Antibody Fv mutations against a glutaredoxin-related protein from Amygdalobacter

The site on this glutaredoxin-related protein from Amygdalobacter posed a problem of mixed chemistry. Leucine, methionine and valine side chains lay among several carboxylates, a lysine and accessible backbone, so a binder had to cover nonpolar surface without leaving the polar groups around it unpartnered. All structures and binding effects described here were predicted by computation, and none was measured.

Target sequence: MIKVYGMPTCPDCVFVDEQIKDNANFQIIDIGANVRNLREFLSLRDKLEAFLEAKKAGSIGIPCFMLEDGTVSLNPAVVGLKQRTEADVIKGQACSLDGTGC

Starting Fv: VH: EVQLVESGGGLVQPGGSLRLSCAASGYKFYDHNTHWVRQAPGKGLEWVGMIMVVLDEPRFNPNFKDRFTISADTSKNTAYLQMNSLRAEDTAVYYCATSSVSGPFMVYWGQGTLVTVSS VL: DIQMTQSPSSLSASVGDRVTITCKSSQSLYDSVIKKNSLAWYQQKPGKAPKLLIYWASSLQSGVPSRFSGSGSGTDFTLTISSLQPEDFATYYCQQTYGRTFTFGQGTKVEIK

Predicted structure:
């Protein structure tokens, strides 16, 4: 089961969640729902180089994908999903300081 | 330069215990999963288990019936294999190896350390 | 446990020969989520650690000569050496990473004829 760290107010997370609706291969972990989920996510975000560019951009680093084999990626393509494009971007929904995503 | 150096191998009697170390350098220890793989003399490779270093979460081959544990000390960039209740069939070269968090394949390997279980 | 069976267990070949090694898994290694086969090939020379050759069934690892190639999908996989070189006499292992327990094939020893 692939863990998907995100939250409902993140447009990139919503775009991913719509693709995995009713898909038992994915488990959504809402980092806004409780402190335990947030701490779990931060343990990845604070340590892994996968988040370096997100941190530079002022992004949270979500959606984040963790596979059972220990693979961690911020790229939906790694888990067979489409990423939200510039055409899909909703104004005022950017989660980063440079406006490129969450 | 990526390096993995195993240590702690040697001769041990059946029923004994031994702790192997895998000292890592040249990469960010949290960004890799560390595996233990063994090879009995003249035999093939057998995956013992791994630790997801970032989460401190080990995973084991169930064939070892909880006799082995895997841990890591991130302050020393070192992974450990604790082996208990050793048997003659545990005689093997033990390798540590890493996979990055971007894939499960073992790119970097140590030289191996020999464990001999004999009376 | 996903069982991995290699064929042959050993072979003798001459420099320049085309060598084919097969690996069969007890269940499909195709991951429909990531759309890849969770299979790797390793080379091991006597007294040395294994070296990754092929990952995701057909992707060539950096620094590995192009005479090595991987193919197959599902349960049947093949490692091919197009023109055997002296340094290629070794034992070759397939490995699955689809399950919770990673498993290797029993190995194929490639020897000088």
């Amino acid at each position: 089961m692939i863990k998907v760290y995100g939250m409902p107010t993140c447009p990139d997370c919503v775009f991913v969640d719509e693709q995995i609706k009713d898909n038992a291969n994915f488990q959504i972990i809402d980092i806004g729902a409780n402190v335990r989920n947030l701490r779990e996510f931060l343990s990845l975000r604070d340590k892994l180089e996968a988040f370096l560019e997100a941190k530079k951009a002022g992004s949270i680093g979500i959606p984040c994908f963790m596979l059972e084999d220990g693979t961690v990626s911020l790229n939906p393509a790694v888990v067979g999903l489409k990423q939200r494009t510039e055409a899909d971007v909703i104004k005022g929904q950017a989660c980063s300081l440079d406006g490129t995503g969450c | 330069e990526v390096q993995l150096v195993e240590s702690g191998g040697g001769l041990v009697q059946p029923g004994g215990s031994l702790r192997l170390s895998c000292a890592a350098s040249g990469y960010k220890f949290y960004d890799h999963n560390t595996h233990w793989v063994r090879q009995a003399p003249g035999k093939g490779l057998e995956w013992v288990g791994m630790i997801m270093v970032v989460l401190d979460e080990p995973r084991f081959n169930p064939n070892f019936k909880d006799r082995f544990t895997i841990s890591a000390d991130t302050s020393k960039n070192t992974a450990y294999l604790q082996m208990n209740s050793l048997r003659a069939e545990d005689t093997a070269v033990y390798y540590c190896a890493t996979s990055s968090v971007s894939g499960p394949f073992m790119v970097y390997w140590g030289q191996g350390t020999l464990v001999t279980v004999s009376s | 446990d996903i069982q991995m069976t290699q064929s042959p267990s050993s072979l003798s070949a001459s420099v320049g020969d085309r060598v084919t090694i097969t690996c069969k898994s007890s269940q499909s290694l195709y991951d429909s989520v990531i759309k890849k086969n969770s299979l790797a090939w390793y080379q091991q020379k006597p007294g040395k650690a294994p070296k990754l050759l092929i990952y995701w069934a057909s992707s060539l690892q950096s620094g590995v000569p192009s005479r090595f190639s991987g193919s197959g999908s599902g349960t049947d996989f093949t490692l091919t050496i197009s023109s055997l070189q002296p340094e290629d006499f070794a034992t070759y292992y397939c490995q699955q990473t689809y399950g919770r327990t990673f498993t290797f094939g029993q190995g194929t020893k490639v020897e000088i004829k």

Residues were numbered sequentially along each chain, without an antibody numbering scheme. Residues labelled heavy or light belong to the Fv.

In the starting model, heavy Lys28, Tyr30 and Asp31 of CDR-H1 met target Lys47 and Glu49, while heavy Val54 and Leu55 of CDR-H2 covered target Leu44, Leu48 and Met66. Heavy Asn33, Arg59 and Val101 formed hydrogen bonds to the backbone of target Gly70, Glu68 and Val72, respectively. Heavy Pro104 and light Phe102 flanked target Asp69, and light Val33 and Ile34 reached target Val79. Each round was built on and compared with the best design so far, the incumbent.

Round 1 tested heavy Tyr30Ile + light Arg100Phe, and predicted affinity decreased. Heavy Ile30 still lay against target Lys47, but a branched side chain probably covered the lysine's methylene groups less well than a flat ring. Light Arg100 had grazed target Glu68, whereas the phenylalanine made no consistent contact and removed a positive charge near an acidic loop.

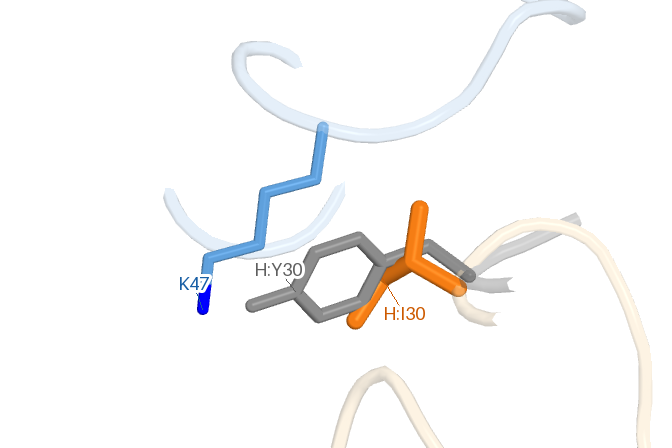
Heavy Tyr30Ile beside target Lys47, with the old side chain gray, the new one orange and target residues blue. Dashes in these pictures mark polar contacts in a single prediction; some don't hold up in repeat predictions, and the text doesn't count them.

In round 2, heavy Tyr30Arg + heavy Val54Thr gave much lower predicted affinity. The variant could not be placed on the target with confidence, so only the old contacts offered clues. Heavy Val54 had nestled among target Leu44, Lys47 and Leu48, where threonine would bring a hydroxyl onto largely nonpolar surface. Arginine at heavy 30 would also face the like charge of target Lys47.

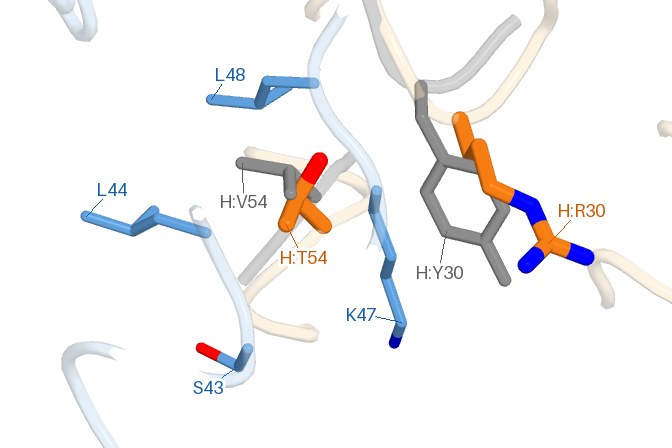
Heavy Val54Thr and heavy Tyr30Arg with target Ser43, Leu44, Lys47 and Leu48.

Round 3 combined heavy Pro104Tyr + light Phe102Leu, which was predicted to diminish binding sharply. Both original residues, in CDR-H3 and CDR-L3, had rested against target Asp69, and no reliable complex emerged without them. Exchanging a compact, rigid proline for tyrosine while shrinking the phenylalanine may have deformed the surface that received the target loop.

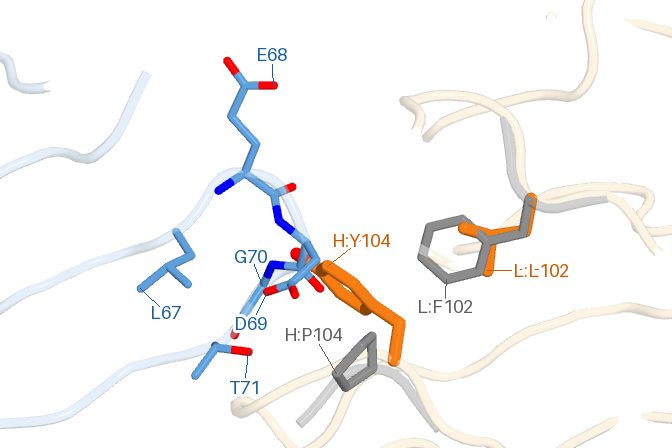
Heavy Pro104Tyr and light Phe102Leu, laid onto the earlier design's pose, with target Leu67, Glu68, Asp69, Gly70 and Thr71.

With heavy Arg59Trp + heavy Pro104Val in round 4, predicted affinity was lower. The tryptophan packed against target Glu68 and Asp69 but lost the arginine's hydrogen bond to the Glu68 backbone, and the valine kept the contact with Asp69. The heavy Asn33 hydrogen bond moved from target Gly70 to Asp69. Heavy Val101 lost both its packing and its backbone pairing with target Val72, while the heavy Gly103 backbone gained a bond to target Thr71. The rearranged network appeared to be a poorer fit.

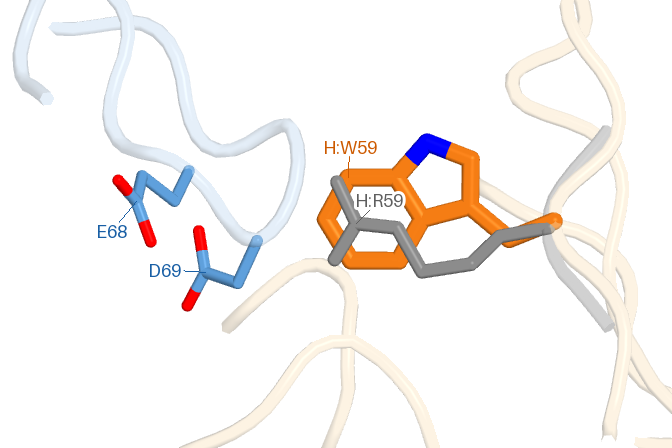
Heavy Arg59Trp beside target Glu68 and Asp69.

Round 5 introduced heavy Lys28Arg + heavy Met50Tyr + heavy Val54Trp + heavy Pro104Ser, and predicted affinity fell steeply. The binding mode became uncertain. Arginine could in principle have kept the heavy Lys28 salt bridge to target Glu49. Crowding seemed a likelier cause, since tryptophan replaced the small valine by target Leu44 and Leu48, and tyrosine replaced a methionine that had only skimmed target Asp69. Serine may also have loosened CDR-H3.

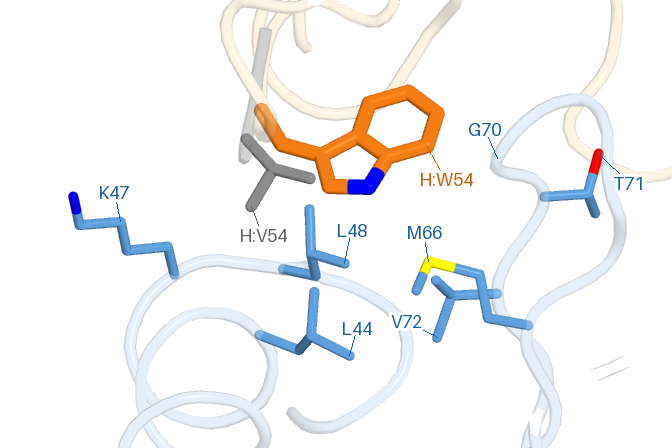
Heavy Val54Trp with target Leu44, Lys47, Leu48, Met66, Gly70, Thr71 and Val72.

Heavy Asp31Ser + heavy Ser102His, in round 6, also lowered predicted affinity greatly. No dependable pose was found. Heavy Asp31 had hydrogen-bonded to the backbone of target Glu49 despite lying near its negative side chain. Serine would relieve that repulsion but might be too short to keep the bond. Histidine, meanwhile, added bulk where heavy Ser102 had just reached target Thr71.

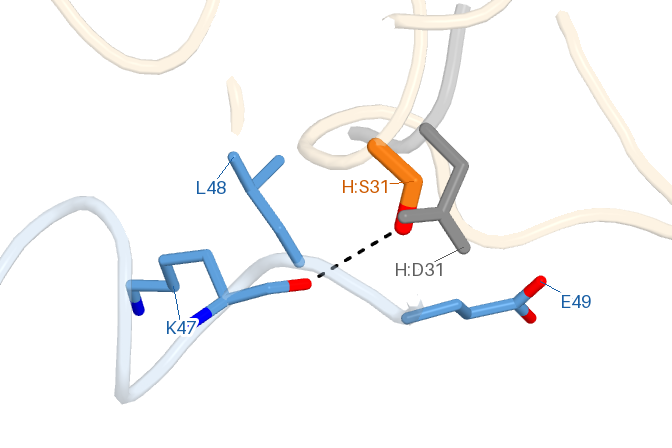
Heavy Asp31Ser with target Lys47, Leu48 and Glu49.

Round 7 tested heavy Tyr30Asp + heavy Asp31Asn + heavy Val53Pro + light Ile34Leu, and predicted affinity decreased. Heavy Asn31 kept the hydrogen bond to target Glu49 without the charge conflict, and light Leu34 added target Leu67 to its contact with Val79. However, heavy Asp30 touched target Lys47 without forming a salt bridge, and light Val33 lost its backbone hydrogen bond to target Gly80. Heavy 53 remained off the interface, though proline could have strained CDR-H2. These costs apparently outweighed the gains.

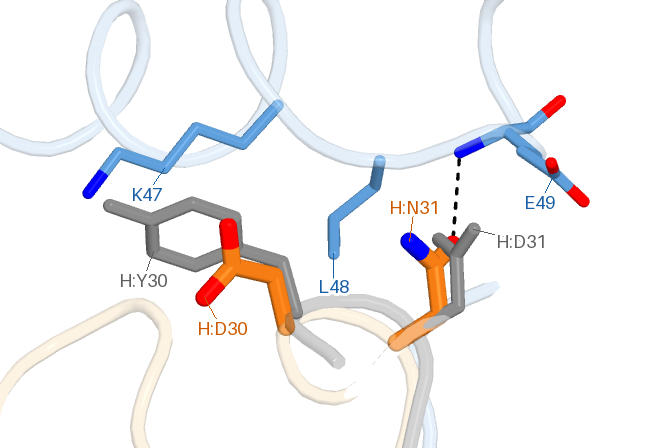
Heavy Asp31Asn and heavy Tyr30Asp with target Lys47, Leu48 and Glu49.

In round 8, heavy Leu55Phe + light Arg100Gln was predicted to diminish binding severely. The model gave no trustworthy placement. Heavy Leu55 had fitted against target Leu44 and Met66, where a wider, rigid ring may not have found room. Glutamine also removed the light-chain positive charge near target Glu68.

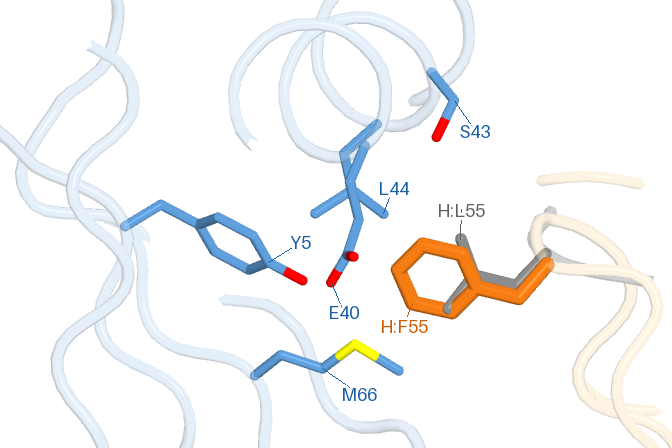
Heavy Leu55Phe with target Tyr5, Glu40, Ser43, Leu44 and Met66.

Round 9 paired heavy Leu55Ile + light Thr97Val, and predicted affinity increased. The isoleucine kept target Met66 but lost Leu44, and heavy Met50 settled against target Asp69. Light 97 had no steady target contact in either form, so any contribution from valine was presumably indirect, perhaps through the packing of CDR-L3. The contacts did not clearly explain the gain. This variant became the incumbent, and its model also showed a salt bridge between light Arg100 and target Glu68.

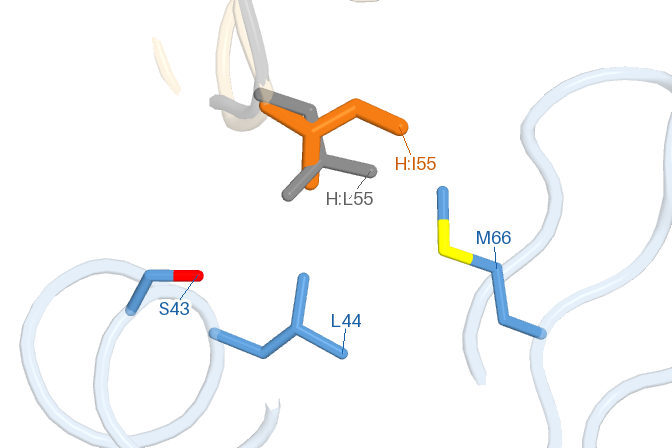
Heavy Leu55Ile with target Ser43, Leu44 and Met66.

Heavy Asp31Gln + light Arg100Tyr followed in round 10, with far lower predicted affinity. The glutamine kept the hydrogen bond to the target Glu49 backbone, added one to the Lys47 backbone and removed the like-charge pairing. The tyrosine packed against target Glu68 in place of the salt bridge. Losing that charge may have mattered, but the contacts hardly accounted for so large a drop.

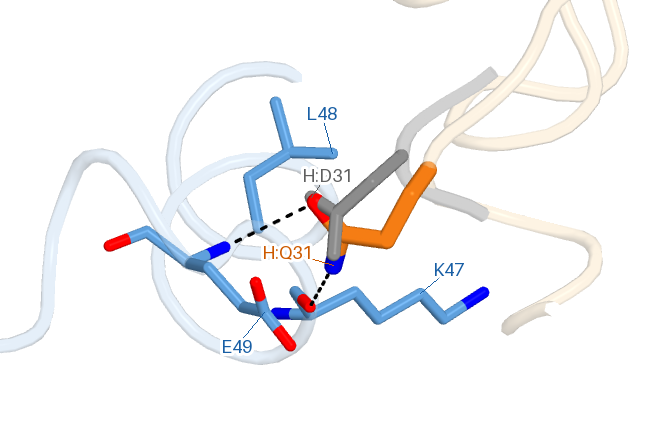
Heavy Asp31Gln with target Lys47, Leu48 and Glu49.

Round 11 applied heavy Tyr30Arg + heavy Asn33His + heavy Arg59Ile + light Ile34Leu, and predicted affinity dropped sharply. The complex could not be modelled reliably. Arginine again faced target Lys47, and histidine replaced the amide that bonded to the target Gly70 backbone. Heavy Arg59 had only brushed target Glu68 in this incumbent, and light Ile34 had been similarly loose around target Leu67 and Val79, which made the first two mutations the likelier causes.

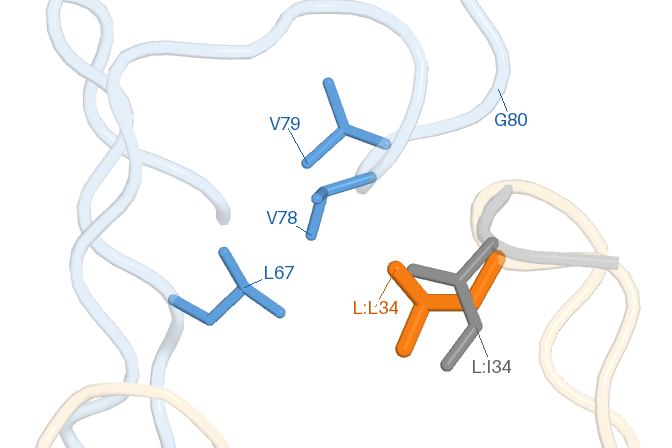
Light Ile34Leu with target Leu67, Val78, Val79 and Gly80.

In round 12, light Lys35Gln + light Arg100Lys left predicted affinity essentially unchanged. Light 35 lost a marginal contact with target Gly80, and light Lys100 only grazed target Glu68, where arginine had formed a salt bridge. That bridge therefore seemed dispensable, at least while the position remained positive. The incumbent was retained.

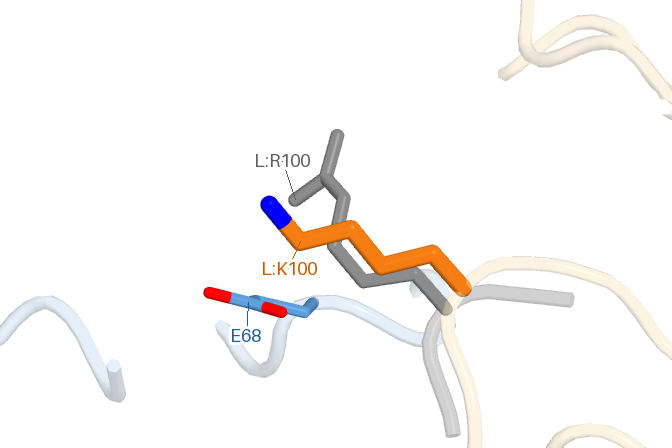
Light Arg100Lys beside target Glu68.

Round 13 tested heavy Asn33Arg + light Ile34Tyr, for which predicted affinity was much lower. No convincing pose resulted. Although target Asp69 was nearby, arginine was probably too long for the space in which heavy Asn33 reached the target Gly70 backbone. Tyrosine may also have crowded the lightly contacted edge around target Val79.

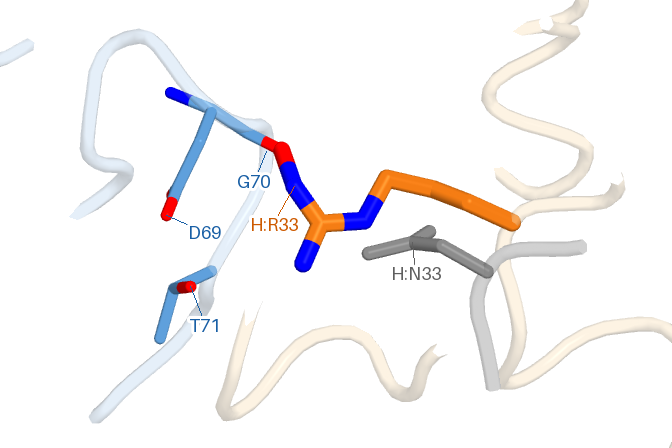
Heavy Asn33Arg with target Asp69, Gly70 and Thr71.

Heavy Asp31Lys + heavy Asn33Tyr + heavy Ile55Tyr + heavy Arg59Lys, in round 14, was predicted to weaken binding greatly. Again the pose was uncertain. Lysine at heavy 31 complemented the charge of target Glu49 but could not accept a backbone hydrogen bond as aspartate could. The tyrosines put large rings where smaller residues had met target Gly70 and Met66, and probably mattered more than the conservative exchange near target Glu68.

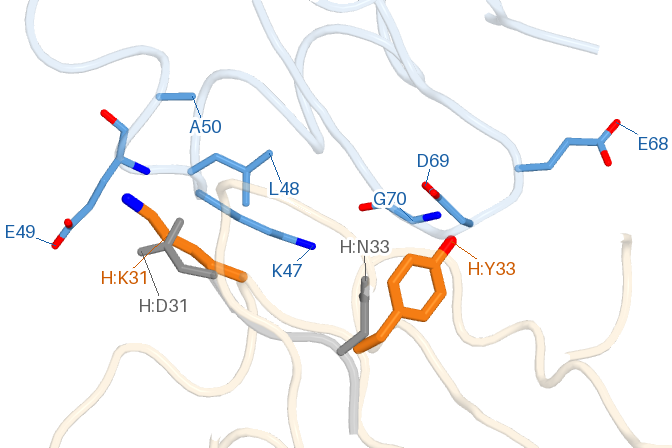
Heavy Asp31Lys and heavy Asn33Tyr, laid onto the earlier design's pose, with target Lys47, Leu48, Glu49, Ala50, Glu68, Asp69 and Gly70.

Round 15 combined heavy Tyr30Phe + heavy Ile55Leu, and predicted affinity was higher. Phenylalanine kept a ring against target Lys47, suggesting that the hydroxyl was unnecessary. The restored leucine regained target Leu44 alongside Met66, and heavy Met52 also reached Met66, while heavy Met50 withdrew from target Asp69. Fuller coverage of the nonpolar patch was a plausible explanation. The variant became the incumbent, and because it kept light Val97 while reversing the other mutation of round 9, it cast doubt on isoleucine as the source of that earlier gain.

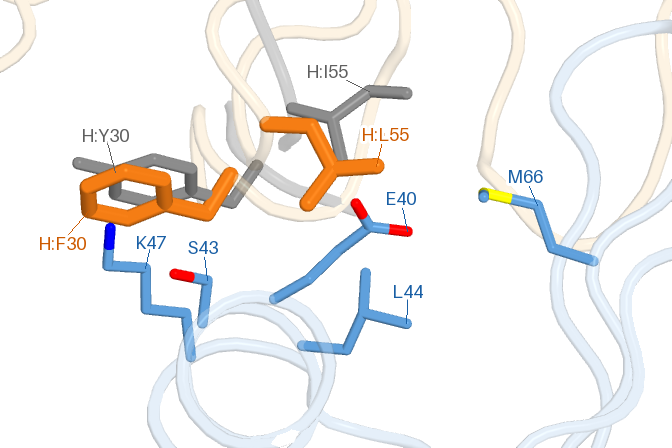
Heavy Ile55Leu and heavy Tyr30Phe with target Glu40, Ser43, Leu44, Lys47 and Met66.

In round 16, heavy Thr34Ile + heavy Glu57Asp + heavy Gly103Thr + light Ser38Arg was predicted to boost binding. Light Ser38 of CDR-L1 had made no stable contact, whereas the arginine formed a salt bridge with target Asp69. Heavy 34 and 57 stayed off the interface, heavy 103 still only skimmed target Thr71, and heavy Asp31 lost its packing against target Leu48. The salt bridge was the most visible explanation, although it was not tested alone. All four mutations were carried forward.

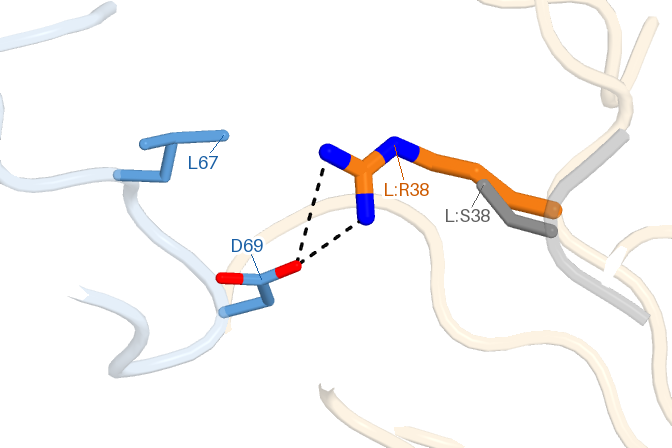
Light Ser38Arg with target Leu67 and Asp69.

The design from round 16 was the best overall, with a confidently modelled interface and much higher predicted affinity than the start. It carried heavy Tyr30Phe + heavy Thr34Ile + heavy Glu57Asp + heavy Gly103Thr + light Ser38Arg + light Thr97Val.

Final Fv: VH: EVQLVESGGGLVQPGGSLRLSCAASGYKFFDHNIHWVRQAPGKGLEWVGMIMVVLDDPRFNPNFKDRFTISADTSKNTAYLQMNSLRAEDTAVYYCATSSVSTPFMVYWGQGTLVTVSS VL: DIQMTQSPSSLSASVGDRVTITCKSSQSLYDSVIKKNRLAWYQQKPGKAPKLLIYWASSLQSGVPSRFSGSGSGTDFTLTISSLQPEDFATYYCQQVYGRTFTFGQGTKVEIK

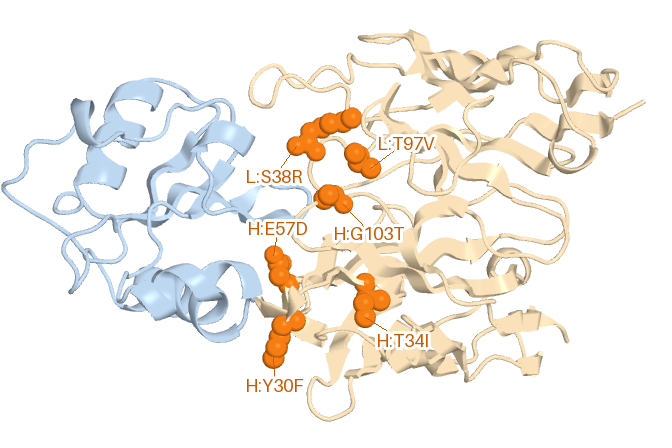
The whole final complex, with the target pale blue, the binder pale orange and side chains that differ from the start as orange spheres.

Because every round changed several residues, preferences at single positions remained inferences. The predictions favored compact aliphatic residues at heavy 54 and 55, covering target Leu44, Leu48 and Met66, and an aromatic ring at heavy 30 against target Lys47. They also favored keeping the hydrogen bonds from heavy Asp31, Asn33 and Val101 to the backbone of target Glu49, Gly70 and Val72. Around the acidic residues, the preferred arrangement had heavy Lys28 paired with target Glu49, heavy Arg59 and a basic residue at light 100 near Glu68, and light Arg38 paired with Asp69, flanked by heavy Pro104 and light Phe102.

The predictions disfavored variants with larger side chains at heavy 33, aromatic rings at heavy 54 or 55, a polar residue at heavy 54, a charge at heavy 30, or a replacement for heavy Pro104. No variant that relieved the apparent repulsion at heavy Asp31 was favored either. Overall, they favored preserving the close fit of the heavy-chain loops and adding positive charge where it could reach the target's acidic loop.